# Side-chain choices in a minibinder against a nucleoside triphosphate pyrophosphatase

This site posed a mixed chemical problem: nonpolar isoleucines and prolines lay beside polar backbone groups and charged side chains, which are costly to bury without a partner. The target was the nucleoside triphosphate pyrophosphatase from Saccharibacter sp. 17.LH.SD, and the binder had 83 residues. All structures and binding outcomes here came from computational prediction, with nothing measured.

Target sequence: MNYFPTRFPLILASSSTIRQRLLTEAGVKAIAIPAHIDEDALRNNAQNNSIAEMTYALANAKADAISKQSSENDIIIAADQILECNGTIFAKPSSIEDARRHLQYLRGRTHTLYTALVLWKNKKCVWQHLSTPQLTMRNFSDAFLEQYLRYDSHEIIHCVGAYRMEGPGIHLFKHIEGEMDAVLGLPRLPLLEALRCHAGLMT

Starting binder: MTEEERELAEQYKELYERLKKEFLEALERAKKGEPPPPGVENLQIKLGGDKEKPFAKADPETYEKGYEEFVKEAEKAIKELEQ

Each mutant was built on and compared with the current lead, initially the starting binder. Residues belong to the binder unless labelled as the target's.

## Tyr12 to Gln and Leu81 to Ala

Changing Tyr12 to Gln and Leu81 to Ala gave a far poorer predicted binder. On helix 1, Tyr12 had rested against target Pro9 and hydrogen-bonded to the backbone of target Leu10 and Lys29. On helix 2, Leu81 had covered target Tyr3 and Lys29. The smaller replacements probably removed useful packing, but the mutant could not be placed reliably.

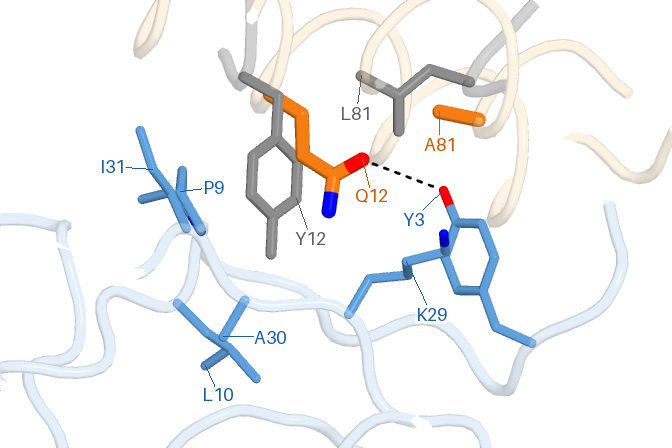
Tyr12 to Gln and Leu81 to Ala, with old side chains gray, new ones orange, and target residues including Tyr3, Pro9, Leu10 and Lys29 blue. Dashes in these pictures mark polar contacts in a single prediction; the text goes by what most predictions agree on, which may be fewer bonds.

## Gln11 to Trp and Leu81 to Ile

With Gln11 to Trp and Leu81 to Ile, the design was expected to be a much weaker binder. Its position on the target was again uncertain. Gln11 had lain against target Pro9, where an indole may have been too bulky, although altered branching at position 81 could also have been responsible.

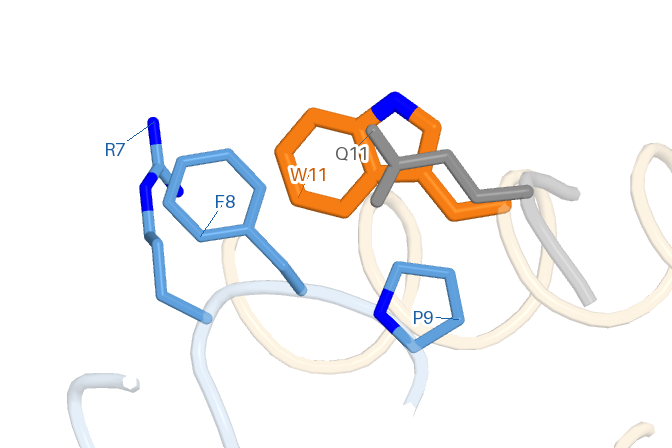
Gln11 to Trp beside target Arg7, Phe8 and Pro9.

## Gln44 to Ala and Ala77 to Gly

Gln44 to Ala with Ala77 to Gly produced a better predicted binder, which became the current lead. Position 44, in strand 1, made no consistent contact before or after. Ala77 in helix 2 had only grazed target Lys29, whereas glycine hydrogen-bonded to it through the backbone, and Tyr12 now packed against the same lysine. Removing the methyl may have allowed a closer approach, though this pair did not separate the substitutions.

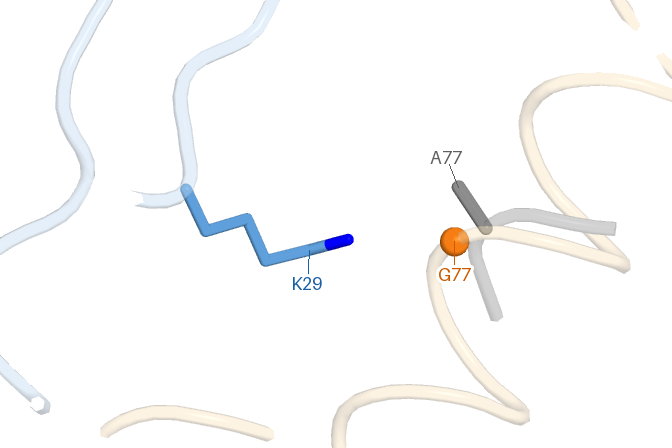
Ala77 to Gly beside target Lys29.

## Glu22 to Ile

The Glu22 to Ile mutant was expected to be a stronger binder and was carried forward. Glutamate on helix 1 had scarcely reached target Gln69, while isoleucine packed against it, suggesting that a nonpolar group suited the glutamine's methylenes. Elsewhere, Lys46 gained contact with target Ile33, and Glu41 left target His36.

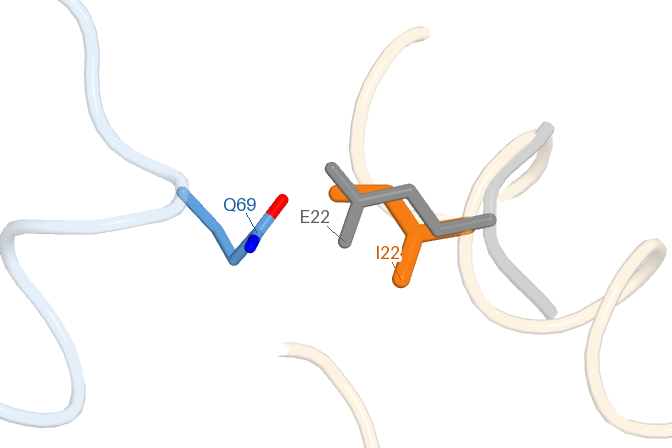
Glu22 to Ile next to target Gln69.

## Leu15 to Ile and Phe23 to Ile

Leu15 to Ile plus Phe23 to Ile made a poorer predicted binder. Position 15 kept target Ile31 and Asp74 but exchanged target Ile11 for Pro9, and position 23 lost its packing against target Ile33. Isoleucine preserved the hydrophobicity of these helix 1 positions but apparently lacked the shape or reach.

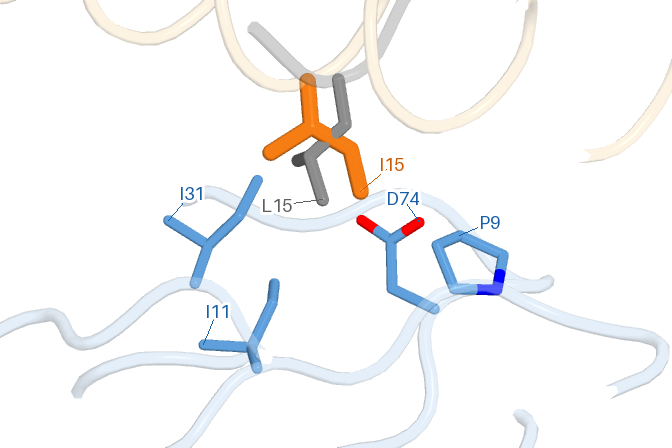
Leu15 to Ile among target Pro9, Ile11, Ile31 and Asp74.

## Lys20 to Leu

A weaker binder was expected from Lys20 to Leu. Neither side chain at this helix 1 position consistently touched the target, so direct contacts did not explain the result. Among gains and losses elsewhere, Leu19 left target Ile31 and Gly77 lost its hydrogen bond to target Lys29.

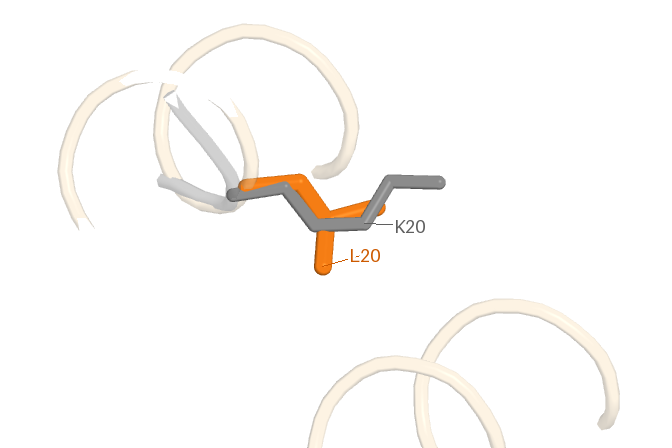
Lys20 to Leu, with no target residue near enough to draw.

## Glu7 to Met and Leu19 to Ile

Combining Glu7 to Met with Leu19 to Ile gave a poorer predicted binder. Position 7 stayed out of the interface. Further along helix 1, Leu19 had packed against target Ile31 and Ile33, which isoleucine only brushed. Branching nearer the backbone plausibly drew bulk away from that target strand.

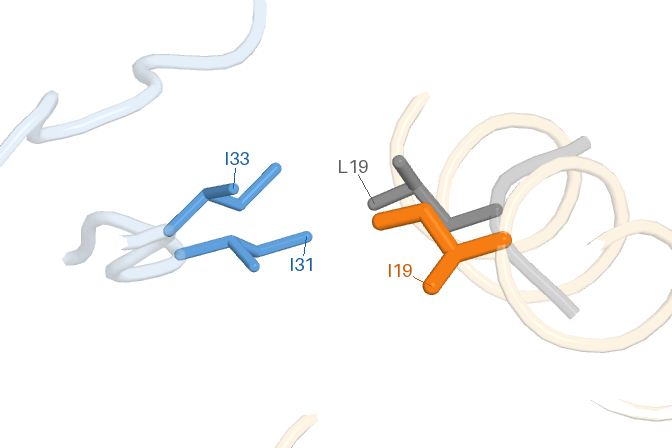
Leu19 to Ile opposite target Ile31 and Ile33.

## Glu7 to Asp and Lys51 to Arg

The mutant with Glu7 to Asp and Lys51 to Arg was expected to be a weaker binder. Lys51 in strand 2 had hardly touched target Ser15, whereas arginine hydrogen-bonded to it and, through its backbone, to target His36. However, Leu19 lost target Ile31 and Lys46 lost target Ile33. Asp7 made no lasting contact, but its low helix propensity may have carried a cost.

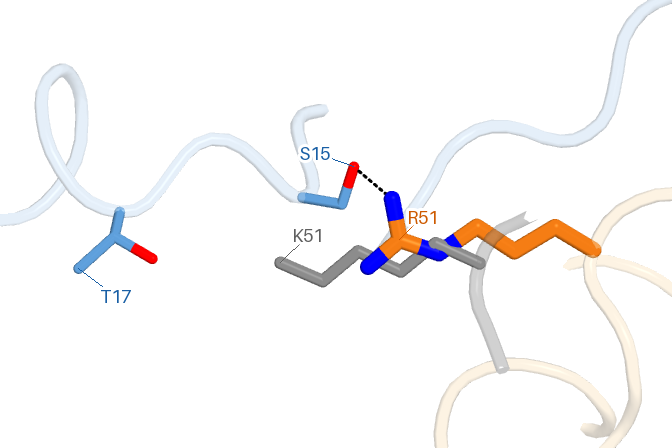
Lys51 to Arg near target Ser15 and Thr17.

## Gln11 to Glu and Lys46 to Arg

Gln11 to Glu with Lys46 to Arg yielded a far poorer predicted binder. Glu11 still met target Pro9 but lost glutamine's hydrogen bond to the backbone of target Arg7, as a carboxylate cannot donate one. Arg46 in strand 1 kept the bond to the backbone of target Ala32 and the packing against target Pro34, but lost target Ile33. Either substitution could have dominated.

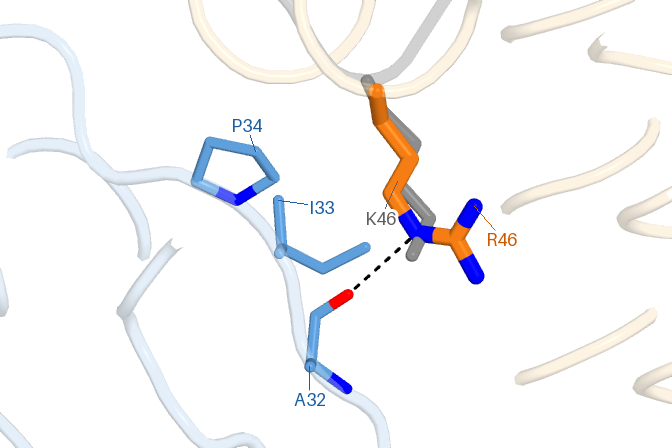
Lys46 to Arg alongside target Ala32, Ile33 and Pro34.

## Leu15 to Phe and Leu81 to Ile

After Leu15 to Phe and Leu81 to Ile, the design was expected to be a much weaker binder. Phe15 reached target Ile33 and gave up target Asp74, while Leu19, Ile22 and Lys46 all lost packing, perhaps because the ring crowded the interface. Ile81 retained target Tyr3 and Lys29, though that did not rule out a cost there.

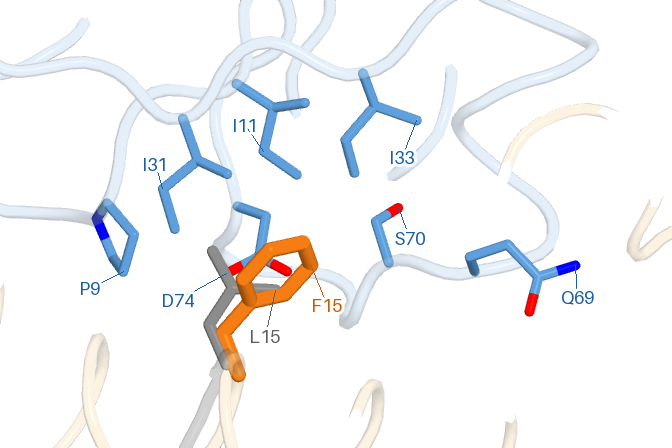
Leu15 to Phe with target residues including Ile11, Ile31, Ile33 and Asp74.

## Leu19 to Phe

Leu19 to Phe gave a better predicted binder and became the current lead. Leucine had contacted target Ile31 and Ile33, whereas the ring spanned target Ile33 and Gln69. Phe70 also gained packing against target Ile33. The broader side chain seemed to fill the space between the target's strand and helix, outweighing losses such as the Gln11 bond to target Arg7.

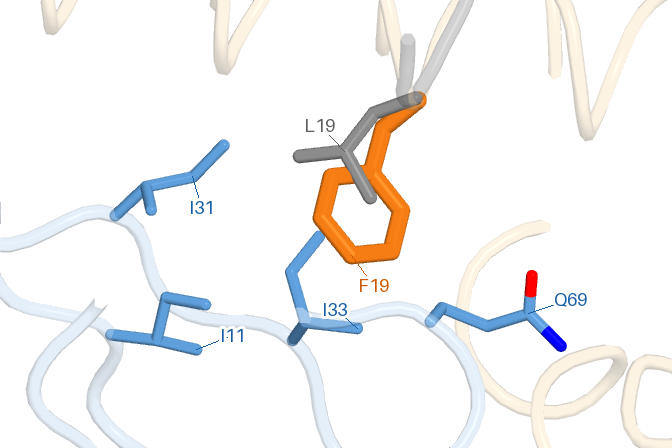
Leu19 to Phe among target Ile11, Ile31, Ile33 and Gln69.

## Tyr12 to Gln and Leu43 to Pro

A far poorer predicted binder resulted from Tyr12 to Gln with Leu43 to Pro. Gln12 only skimmed the surface, without tyrosine's hydrogen bonds to the target backbone. In the loop, position 43 moved from target Ala35 to Pro34, and the whole binder shifted. Gly39 and Asn42 lost their backbone hydrogen bonds to target Gln69 and His36, respectively. Both the missing ring and proline's rigidity were plausible causes.

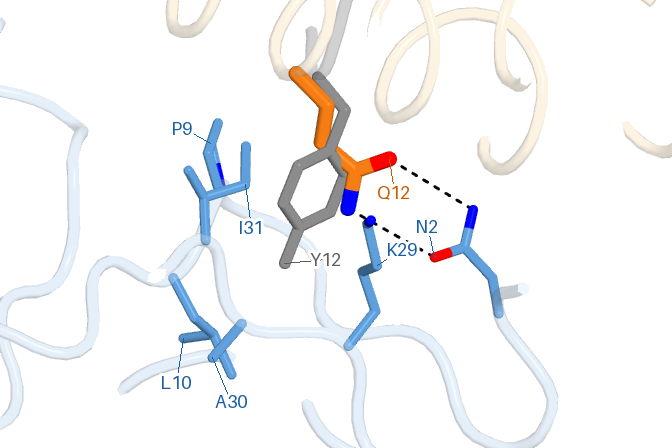
Tyr12 to Gln near target Pro9, Leu10, Lys29 and Ile31.

## Leu43 to Met and Val71 to Lys

Leu43 to Met with Val71 to Lys was expected to make a stronger binder, and both were kept. Leucine's packing against target Ala35 gave way to light methionine contacts along target Ile33 through His36, Ile66 and Gln69. Neighbouring Asn42 gained packing against target Ala65. Position 71 on helix 2 stayed out of the interface, and the contacts did not clearly explain the gain.

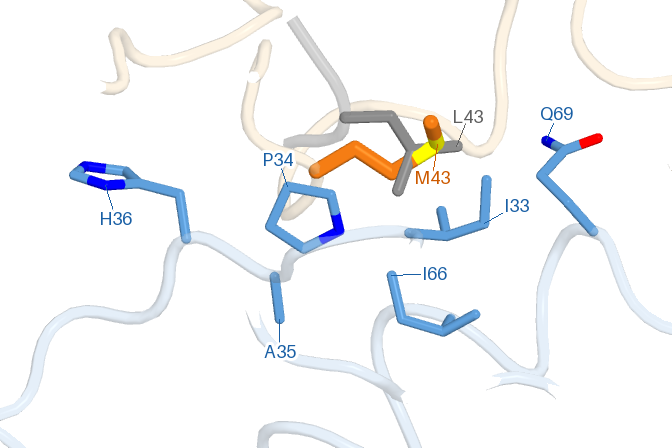
Leu43 to Met with target Ile33 through His36, Ile66 and Gln69.

## Val40 to Ala

Val40 to Ala left predicted binding about the same and was not adopted. The shorter loop residue almost lost touch with target Gln69. New contacts, including those of Lys46 and Glu52 with target Ser15, may have compensated.

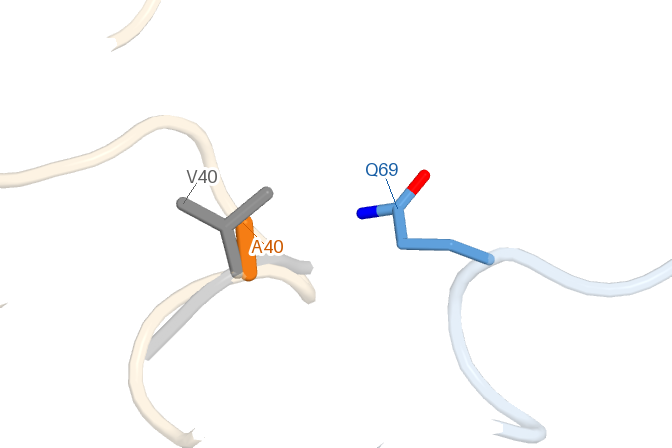
Val40 to Ala beside target Gln69.

## Glu5 to Asn and Glu80 to Tyr

The Glu5 to Asn and Glu80 to Tyr mutant was a poorer predicted binder. Position 5, early in helix 1, lost its packing against target Met1. On helix 2, Tyr80 lay against target Met1 and Tyr3 but gave up glutamate's salt bridge to target Lys29, and Gly77 lost its bond to that lysine too. The new packing probably did not repay these losses.

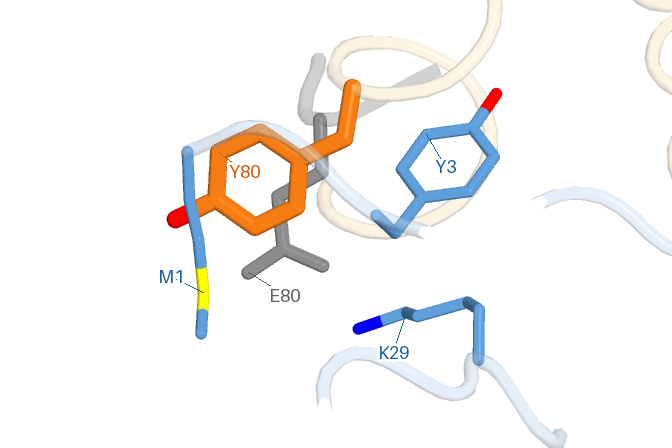
Glu80 to Tyr near target Met1, Tyr3 and Lys29.

## Leu8 to Tyr and Phe19 to Val

With Leu8 to Tyr and Phe19 to Val, a much weaker binder was expected. Leu8 on helix 1 had nestled against target Pro5, Phe8 and Pro9. Tyr8 lost target Pro9 and bonded to the backbone of target Lys29, while Tyr12 lost its own bonds to the target backbone, suggesting competition between the tyrosines. Val19 kept target Ile33 but no longer reached target Gln69.

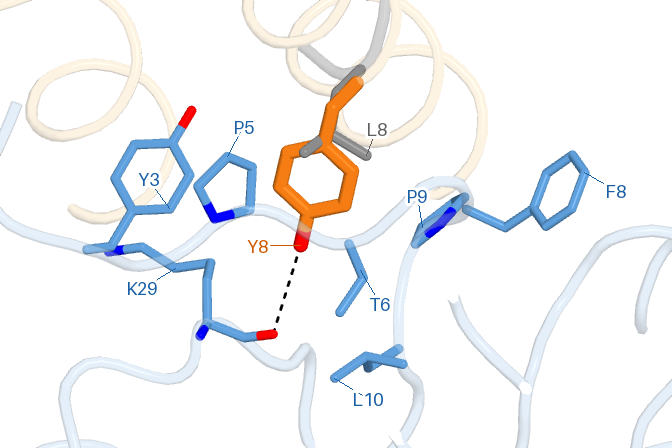
Leu8 to Tyr with target residues including Pro5, Phe8, Pro9 and Lys29.

## Gly77 to Ala

Reverting Gly77 to Ala produced a far poorer predicted binder. The backbone hydrogen bond to target Lys29 disappeared, as did the distant backbone pairing of Asn42 with target His36 and Ala44 with target Pro34. This substitution isolated the value of glycine, and suggested that a single methyl could disturb how the whole binder sat.

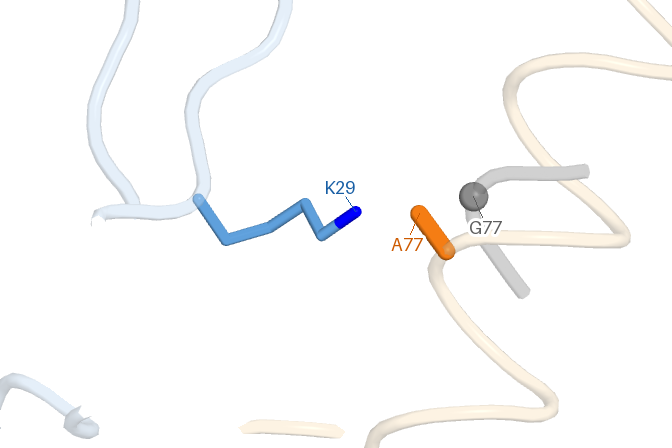
Gly77 to Ala next to target Lys29.

## Asp50 to Gly

Asp50 to Gly made a comparable predicted binder, so the current lead stood. The loop aspartate had packed against and hydrogen-bonded to target Thr17, but it also sat near the negative charge of target Glu155. Glycine removed attraction and repulsion together, and these may have roughly cancelled.

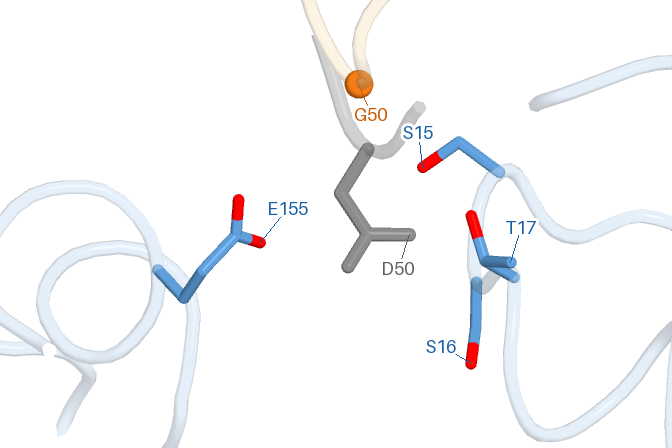
Asp50 to Gly near target Ser15, Ser16, Thr17 and Glu155.

## What the predictions favored

The best design carried Leu19 to Phe, Glu22 to Ile, Leu43 to Met, Gln44 to Ala, Val71 to Lys and Ala77 to Gly. It was a far better predicted binder than the start.

Final binder: MTEEERELAEQYKELYERFKKIFLEALERAKKGEPPPPGVENMAIKLGGDKEKPFAKADPETYEKGYEEFKKEAEKGIKELEQ

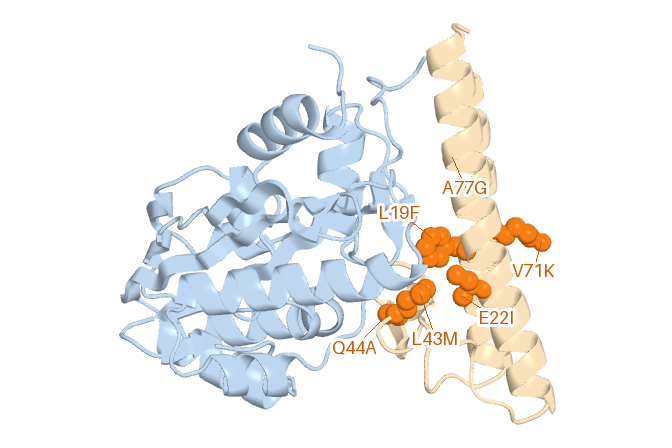
The final complex, with the target pale blue, the binder pale orange, and side chains that differ from the start as orange spheres.

The clearest preferences came from single substitutions. The predictions favored an aromatic ring at position 19 spanning target Ile33 and Gln69, a nonpolar side chain at 22 against target Gln69, and glycine at 77, whose backbone met target Lys29. Lysine was preferred to leucine at 20, despite lying outside the interface.

Paired substitutions gave less certain guidance. They favored leucines at 8 and 15 over the target's proline and isoleucine patch, tyrosine at 12 for both packing and bonds to the target backbone, and a neutral amide at 11. Around target Lys29, they favored an acid at 80 and leucine at 81. The best design also paired the backbones of Asn42 and Ala44 with target His36 and Pro34, while positions 40 and 50 tolerated smaller residues.

The predictions argued against even a methyl at 77 and, more tentatively, against large rings at 8, 11 or 15, β-branched residues at 15, 19, 23 or 81, and proline at 43. New contacts were a poor guide on their own, since several mutants gained hydrogen bonds or packing and were still expected to be weaker binders.